Residue replacements in a minibinder against Pseudoalteromonas FlgB

The target was FlgB, a rod protein of the flagellar basal body in Pseudoalteromonas. The site was a mostly helical surface, formed largely by segments near the two ends of the chain, where leucines and a valine lay among serines and basic residues.

Target sequence: MSDLLSIEALRLSMNIAATQQRLALENIASHSISNAGSQRADFSTLLAEVNALPAEQRAQVISNLSSQWQEVESSYIQQSHKKATLDEEVALSMKASGSYRKLAEVLNRKLGLMNLAISGGKR

Starting minibinder, 63 residues: MKKTKEEKKQEKQDKILDEFDKLVEKLVELFISPDGNNPETIKEIDKINDKLGNLVKKYKKLA

Computed backbone of the complex, before any changes:
């Protein structure tokens, strides 16, 4: 939509991916010690609330979420009833890491396009 | 009224930026979806990444 909205949406998505990777890594580290269910994050309710916002306020609300991400994320992390296998946690960690890197690449592309758009008229 | 060459170029650039932002919105929705291991979601993400790369190339050719 707008330049700010795209940037802030990518930042939020990168925060989400980082949380998912951290939880998978924590589940891996405790896998042989605990029979407790795997910790998981579900951000579907958060995303529904953000998408319901008027477009002109969405970017600022997303920016505020990213600024306070450590506090925000805790509301969406729960212990699953089921303990995932080690292979499942490794796969989730790799997926989250890959998602983070792809989102960072997209963010860099967006910033590059903005720079070209701003400086293209100087010639 | 006739559009100048520079006005047509700017319209193409604006269209590319708009399409880029729309694809970013879709991409974010897919990354955040609750099913993290869905193969169809992974394939759609790859398609969108390819489209984003192509839009950047297109924009650079106009700049």
């Amino acid at each position: 939509m707008s330049d700010l909205l795209s940037i802030e949406a990518l930042r939020l998505s990168m925060n989400i991916a980082a949380t998912q990777q951290r939880l998978a890594l924590e589940n891996i580290a405790s896998h042989s010690i605990s029979n407790a269910g795997s910790q998981r994050a579900d951000f579907s309710t958060l995303l529904a609330e953000v998408n319901a916002l008027p477009a002109e306020q969405r970017a600022q609300v997303i920016s505020n979420l990213s600024s306070q991400w450590q506090e925000v994320e805790s509301s969406y992390i729960q212990q699953s009833h089921k303990k995932a296998t080690l292979d499942e946690e490794v796969a989730l960690s790799m997926k989250a890491s890959g998602s983070y890197r792809k989102l960072a690449e997209v963010l860099n592309r967006k910033l590059g396009l903005m720079n070209l758009a701003i400086s293209g008229g100087k010639r | 009224m006739k559009k100048t060459k520079e006005e047509k170029k700017q319209e193409k650039q604006d269209k590319i930026l708009d399409e880029f932002d729309k694809l970013v919105e879709k991409l974010v929705e897919l990354f955040i979806s609750p099913d993290g291991n869905n193969p169809e979601t992974i394939k759609e993400i790859d398609k969108i990444n390819d489209k984003l790369g192509n839009l950047v190339k297109k924009y650079k050719k106009l700049a």

All structures and binding effects described here were computed, and none is an experimental observation. Each design was built from, and compared with, the best so far, called the incumbent. Replaced residues belong to the binder, and their contact partners to the target.

(1) The first design combined E29Q, N37A and V56I. E29 had no steady partner, N37 grazed target K95, and V56 lay against R109 and L113. The calculation disfavored it. I56 kept R109 but lost L113, a possible cause, although no replacement was tested alone.

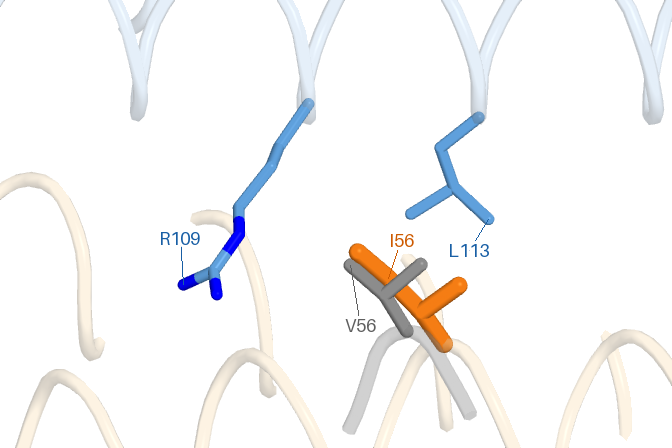
V56I beside target R109 and L113, with the old side chain gray, the new one orange and target residues blue. The close-ups each come from a single predicted structure, whose polar contacts are dashed; a bond that most other predictions lack is treated as absent in the text.

(2) F20I, I32V and Y59F altered residues that rested, respectively, on target R109, K110 and L113; on S13 and L47; and on L113, L116 and A117. Together they were predicted to destabilize the complex severely. The binder could not be placed reliably, perhaps because three contacting side chains shrank at once.

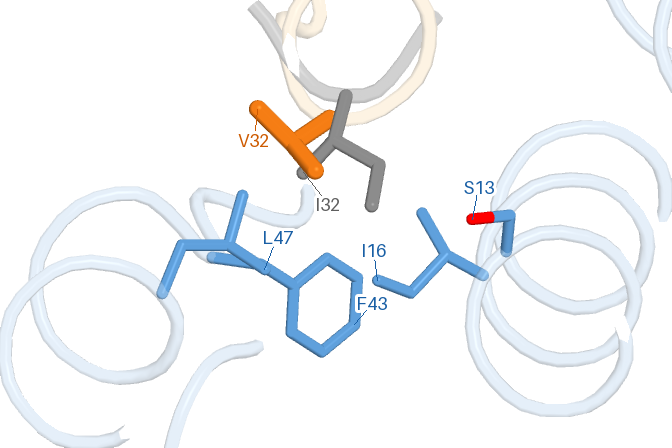
I32V, laid onto the earlier pose, near target S13, I16, F43 and L47.

(3) D21E lengthened an aspartate that touched target M1, sat near the like-charged D3, hydrogen-bonded to S6 and formed a salt bridge with K110. This design was predicted to bind far worse. Glutamate kept the polar contacts but left M1, while binder V24 lost S6. The extra methylene may have disturbed the local fit, though these changes hardly explain so large an effect.

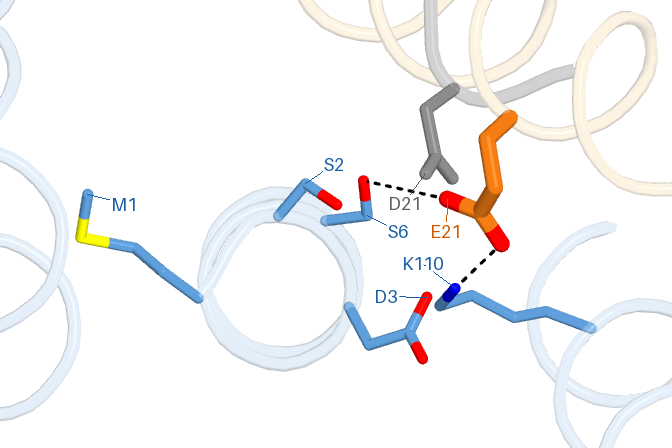
D21E among target M1, D3, S6 and K110.

(4) F31Y was paired with N49M. F31 lay against target S99, K102 and L103, and N49 made a backbone hydrogen bond with R109. The pair was predicted to boost binding, and this design became the incumbent. Those contacts survived, M49 added K102 and V106, and binder F20 also reached V106. Methionine's flexible, nonpolar chain plausibly improved packing, but its effect was not separated from the tyrosine's.

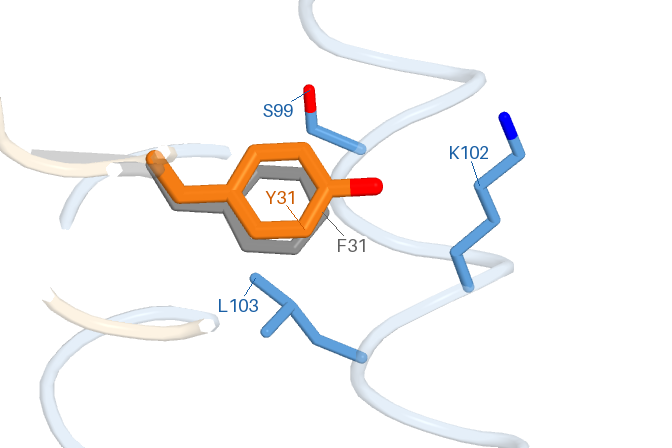
F31Y beside target S99, K102 and L103.

(5) Next came F20R, D21P and V28A. F20 covered target V106, R109, K110 and L113, D21 bonded with S6 and K110, and V28 touched A9. The set was predicted to be highly deleterious, and no dependable arrangement emerged. Arginine could have been repelled by the basic patch, and proline could have distorted the first helix.

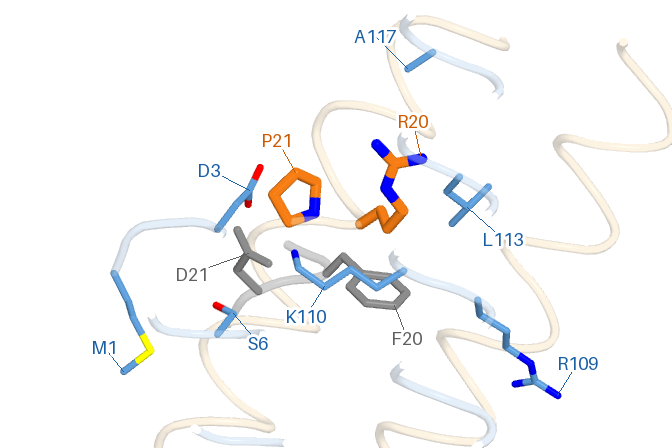
F20R and D21P with target D3, S6, R109, K110 and L113.

(6) D21N, L52W and A63Q replaced the salt-bridge partner of target K110, a leucine touching V106, and a terminal alanine without steady contacts. The calculation strongly disfavored this design and left its position uncertain. Either the lost charge or the bulky tryptophan may have been responsible.

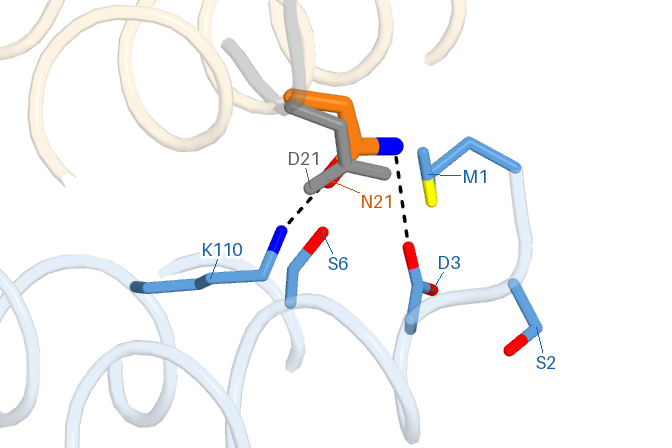
D21N near target D3, S6 and K110.

(7) F20Q and I32R exchanged the ring covering target V106, R109, K110 and L113 and the isoleucine touching L47. They were predicted to diminish binding sharply. No reliable contacts could be assigned, but the loss of nonpolar packing at both sites was a reasonable explanation.

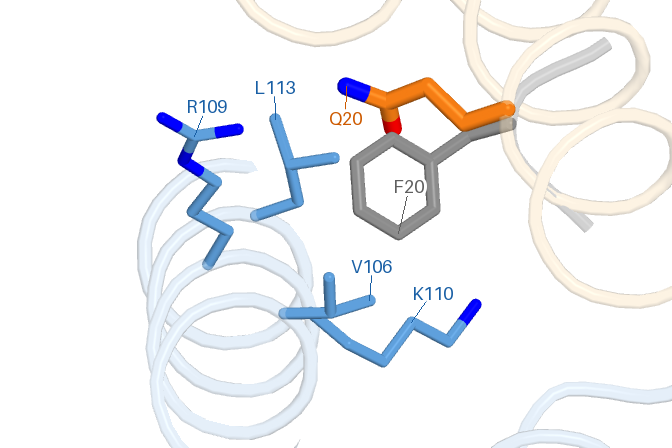
F20Q, laid onto the earlier pose, with target V106, R109, K110 and L113.

(8) I32F and V56L were introduced where I32 met target L47 and V56 met R109 and L113. The design was predicted to bind worse. F32 added S13 and I16, and L56 retained both partners, so the contacts did not account for the result.

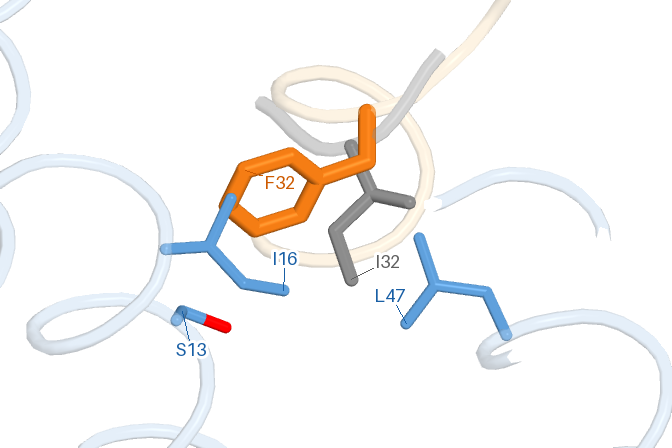
I32F beside target S13, I16 and L47.

(9) Y31I removed a ring lying against target S99, K102 and L103. The replacement was predicted to stabilize the complex and was carried forward. I31 kept S99 and L103, while binder I45 took up the contact with K102. The smaller aliphatic side chain may have suited L103 while letting the second helix settle against the lysine.

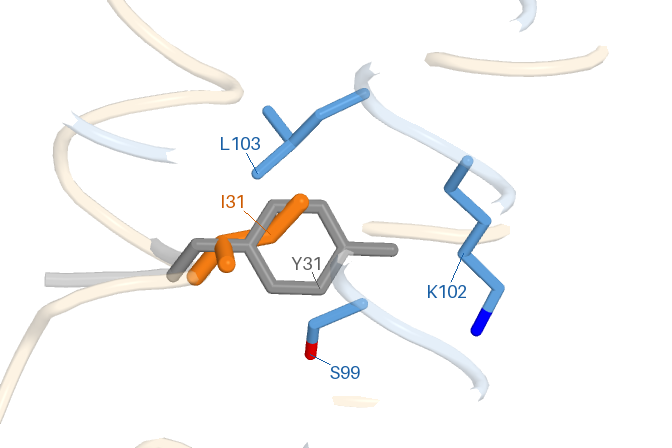
Y31I beside target S99, K102 and L103.

(10) L17F and F20Y enlarged two neighbors of target L113, of which F20 also touched V106, R109 and K110. The pair was predicted to be about neutral and was not retained. F17 additionally reached D3, M114, A117 and R123, and Y20 hydrogen-bonded to the V106 backbone. Any gain may have been offset by the cost of accommodating the larger groups.

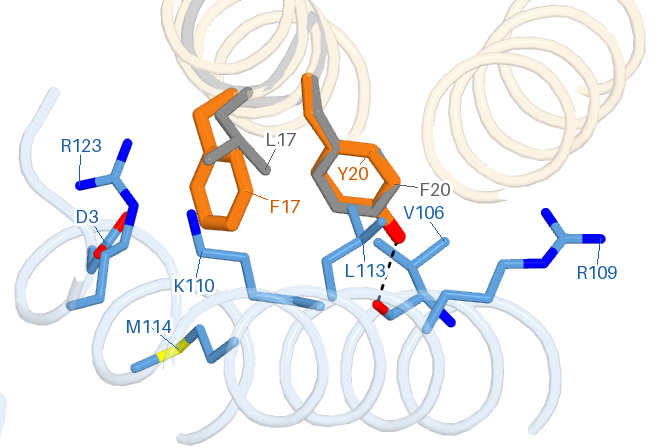
F20Y and L17F with target D3, V106, R109, K110, L113, M114 and R123.

(11) F20D and L27I changed two residues touching target V106, with F20 also spanning R109, K110 and L113. Far worse binding was predicted. I27 kept V106, and D20 formed a salt bridge with K110 but lost V106 and R109. Among other shifts, binder D21 lost its hydrogen bond to S6. An ion pair apparently could not substitute for the ring's broad surface.

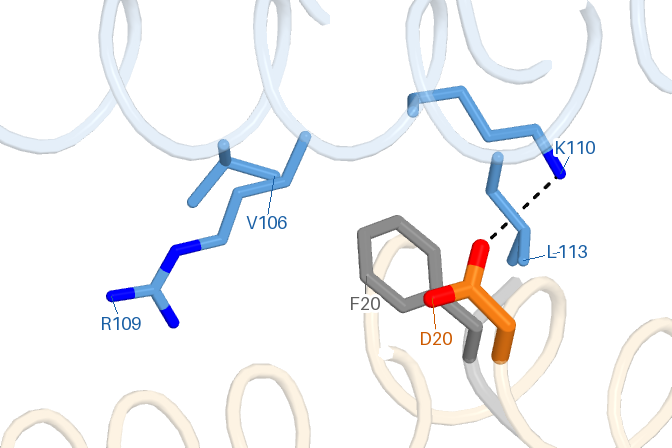
F20D among target V106, R109, K110 and L113.

(12) Q10I and G36S replaced a glutamine with no steady partner and a loop glycine that only brushed target K95. Predicted binding was essentially unchanged, and the incumbent stood. I10 found no partner either, while S36 hydrogen-bonded to K95, perhaps gaining little over the bonds both could make with water.

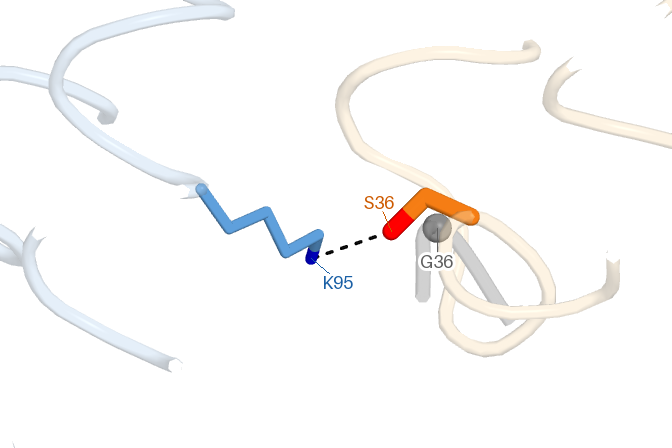
G36S beside target K95.

(13) G36A and G53A added methyl groups to glycines that lightly touched target K95 and R109, respectively. They were predicted to destabilize the complex greatly. A36 now grazed L47, A53 had no steady contact, and binder I45 lost K102. Crowding or altered loop geometry may have shifted the binder.

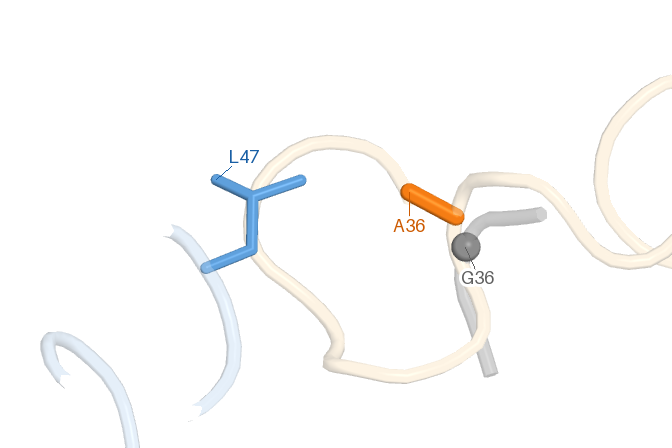
G36A near target L47, with the old binder laid onto the new pose.

(14) I45Y replaced the isoleucine resting against target K102. The calculation strongly disfavored it. Tyrosine only skimmed S99 and K102, suggesting that its ring could not reproduce the compact fit against the lysine's hydrocarbon stem.

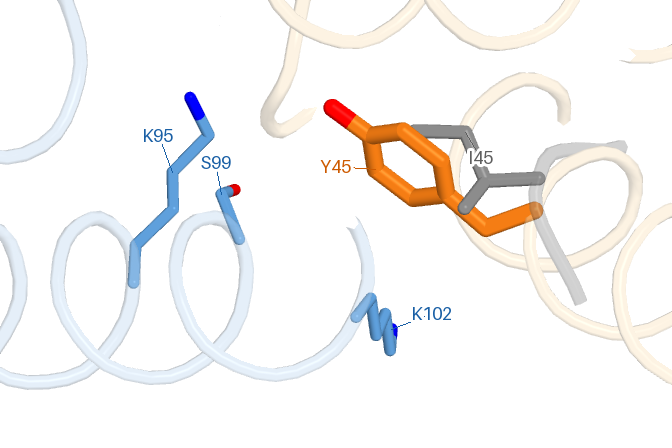
I45Y near target K95, S99 and K102.

(15) E29D, I32N and G36S were combined. E29 lacked steady contacts, I32 lay against target S13 and L47, and G36 brushed K95. The set was predicted to be beneficial, and all three replacements passed into the incumbent. D29 remained unengaged, N32 hydrogen-bonded to S13 while keeping L47, and S36 bonded to K95. Since design 12 also contained G36S and was neutral, the asparagine–serine pairing was a plausible contributor, although it was never isolated.

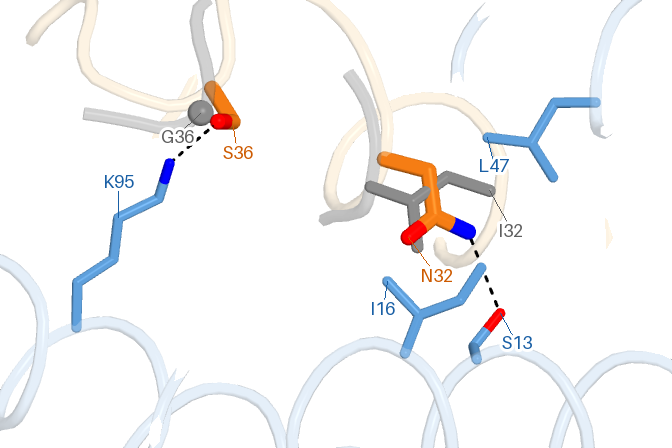
I32N and G36S with target S13, I16, L47 and K95.

(16) D21V and V24F replaced the aspartate bonded to target S6 and K110 and the valine nestled against S6 and L10. They were predicted to diminish binding severely, and the binder's placement became unreliable. Valine could not supply the polar bonds, and phenylalanine may have been too large for its site.

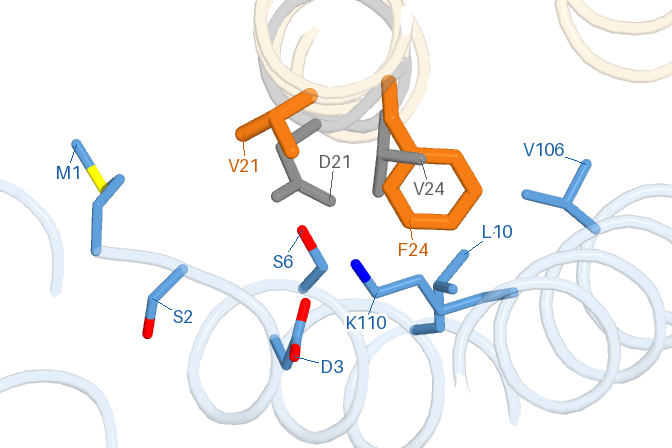
V24F and D21V, laid onto the earlier pose, with target D3, S6, L10, V106 and K110.

(17) D21T and D46N neutralized two aspartates, the first bonded to target S6 and K110, the second just reaching K102. The pair was predicted to be deleterious. T21 made only a hydrogen bond to K110, N46 still grazed K102, and binder Q10, V24 and V28 lost target K122, S6 and A9, respectively. Giving up the salt bridge and the S6 bond may have loosened the first helix's seating.

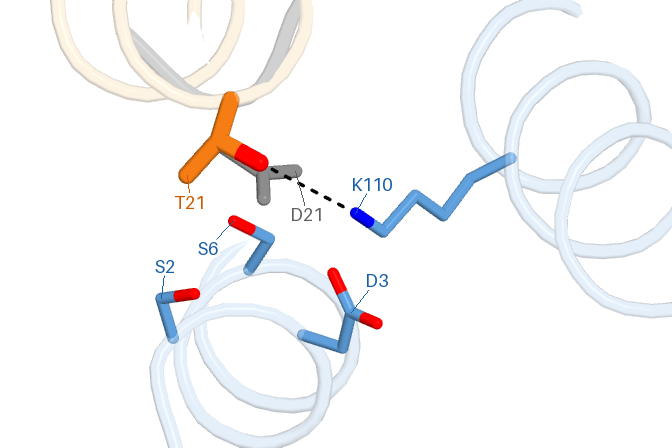
D21T near target S2, D3, S6 and K110.

The best overall was design 15, which carried E29D, F31I, I32N, G36S and N49M relative to the start. It was predicted to bind far better than the starting minibinder, with a confidently modelled interface.

Final sequence: MKKTKEEKKQEKQDKILDEFDKLVEKLVDLINSPDSNNPETIKEIDKIMDKLGNLVKKYKKLA

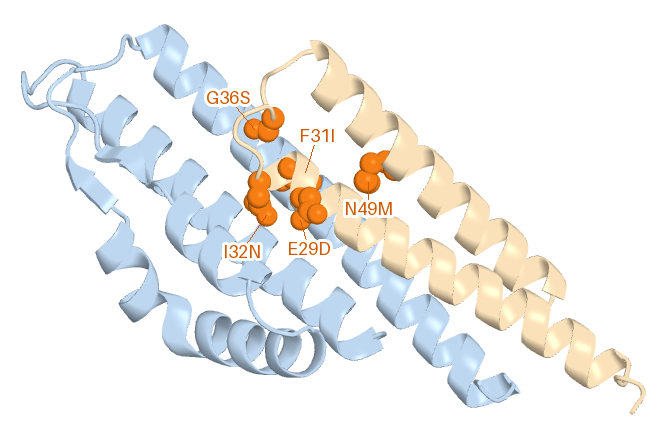
The final complex, with the target pale blue, the binder pale orange and side chains that differ from the start as orange spheres.

The predictions favored a binder with an aromatic ring at position 20, covering target V106, R109, K110 and L113, and an aspartate at 21, joining S6 and K110. Around these, binder V24, L27, V28, L52, V56 and Y59 supplied largely nonpolar packing. Compact isoleucines were preferred to tyrosines at 31 and 45, against target L103 and K102. The favored combinations also placed methionine at 49, over K102 and V106, and small polar side chains at 32 and 36, facing S13 and K95.

The calculation disfavored every design that removed the ring at 20 or replaced D21, even with glutamate. It also disfavored combinations containing bulky residues at 24, 32 or 52, larger aliphatic residues at 56, or alanines at both 36 and 53, although individual effects there remained unresolved. Added contacts alone did not reliably improve predicted binding.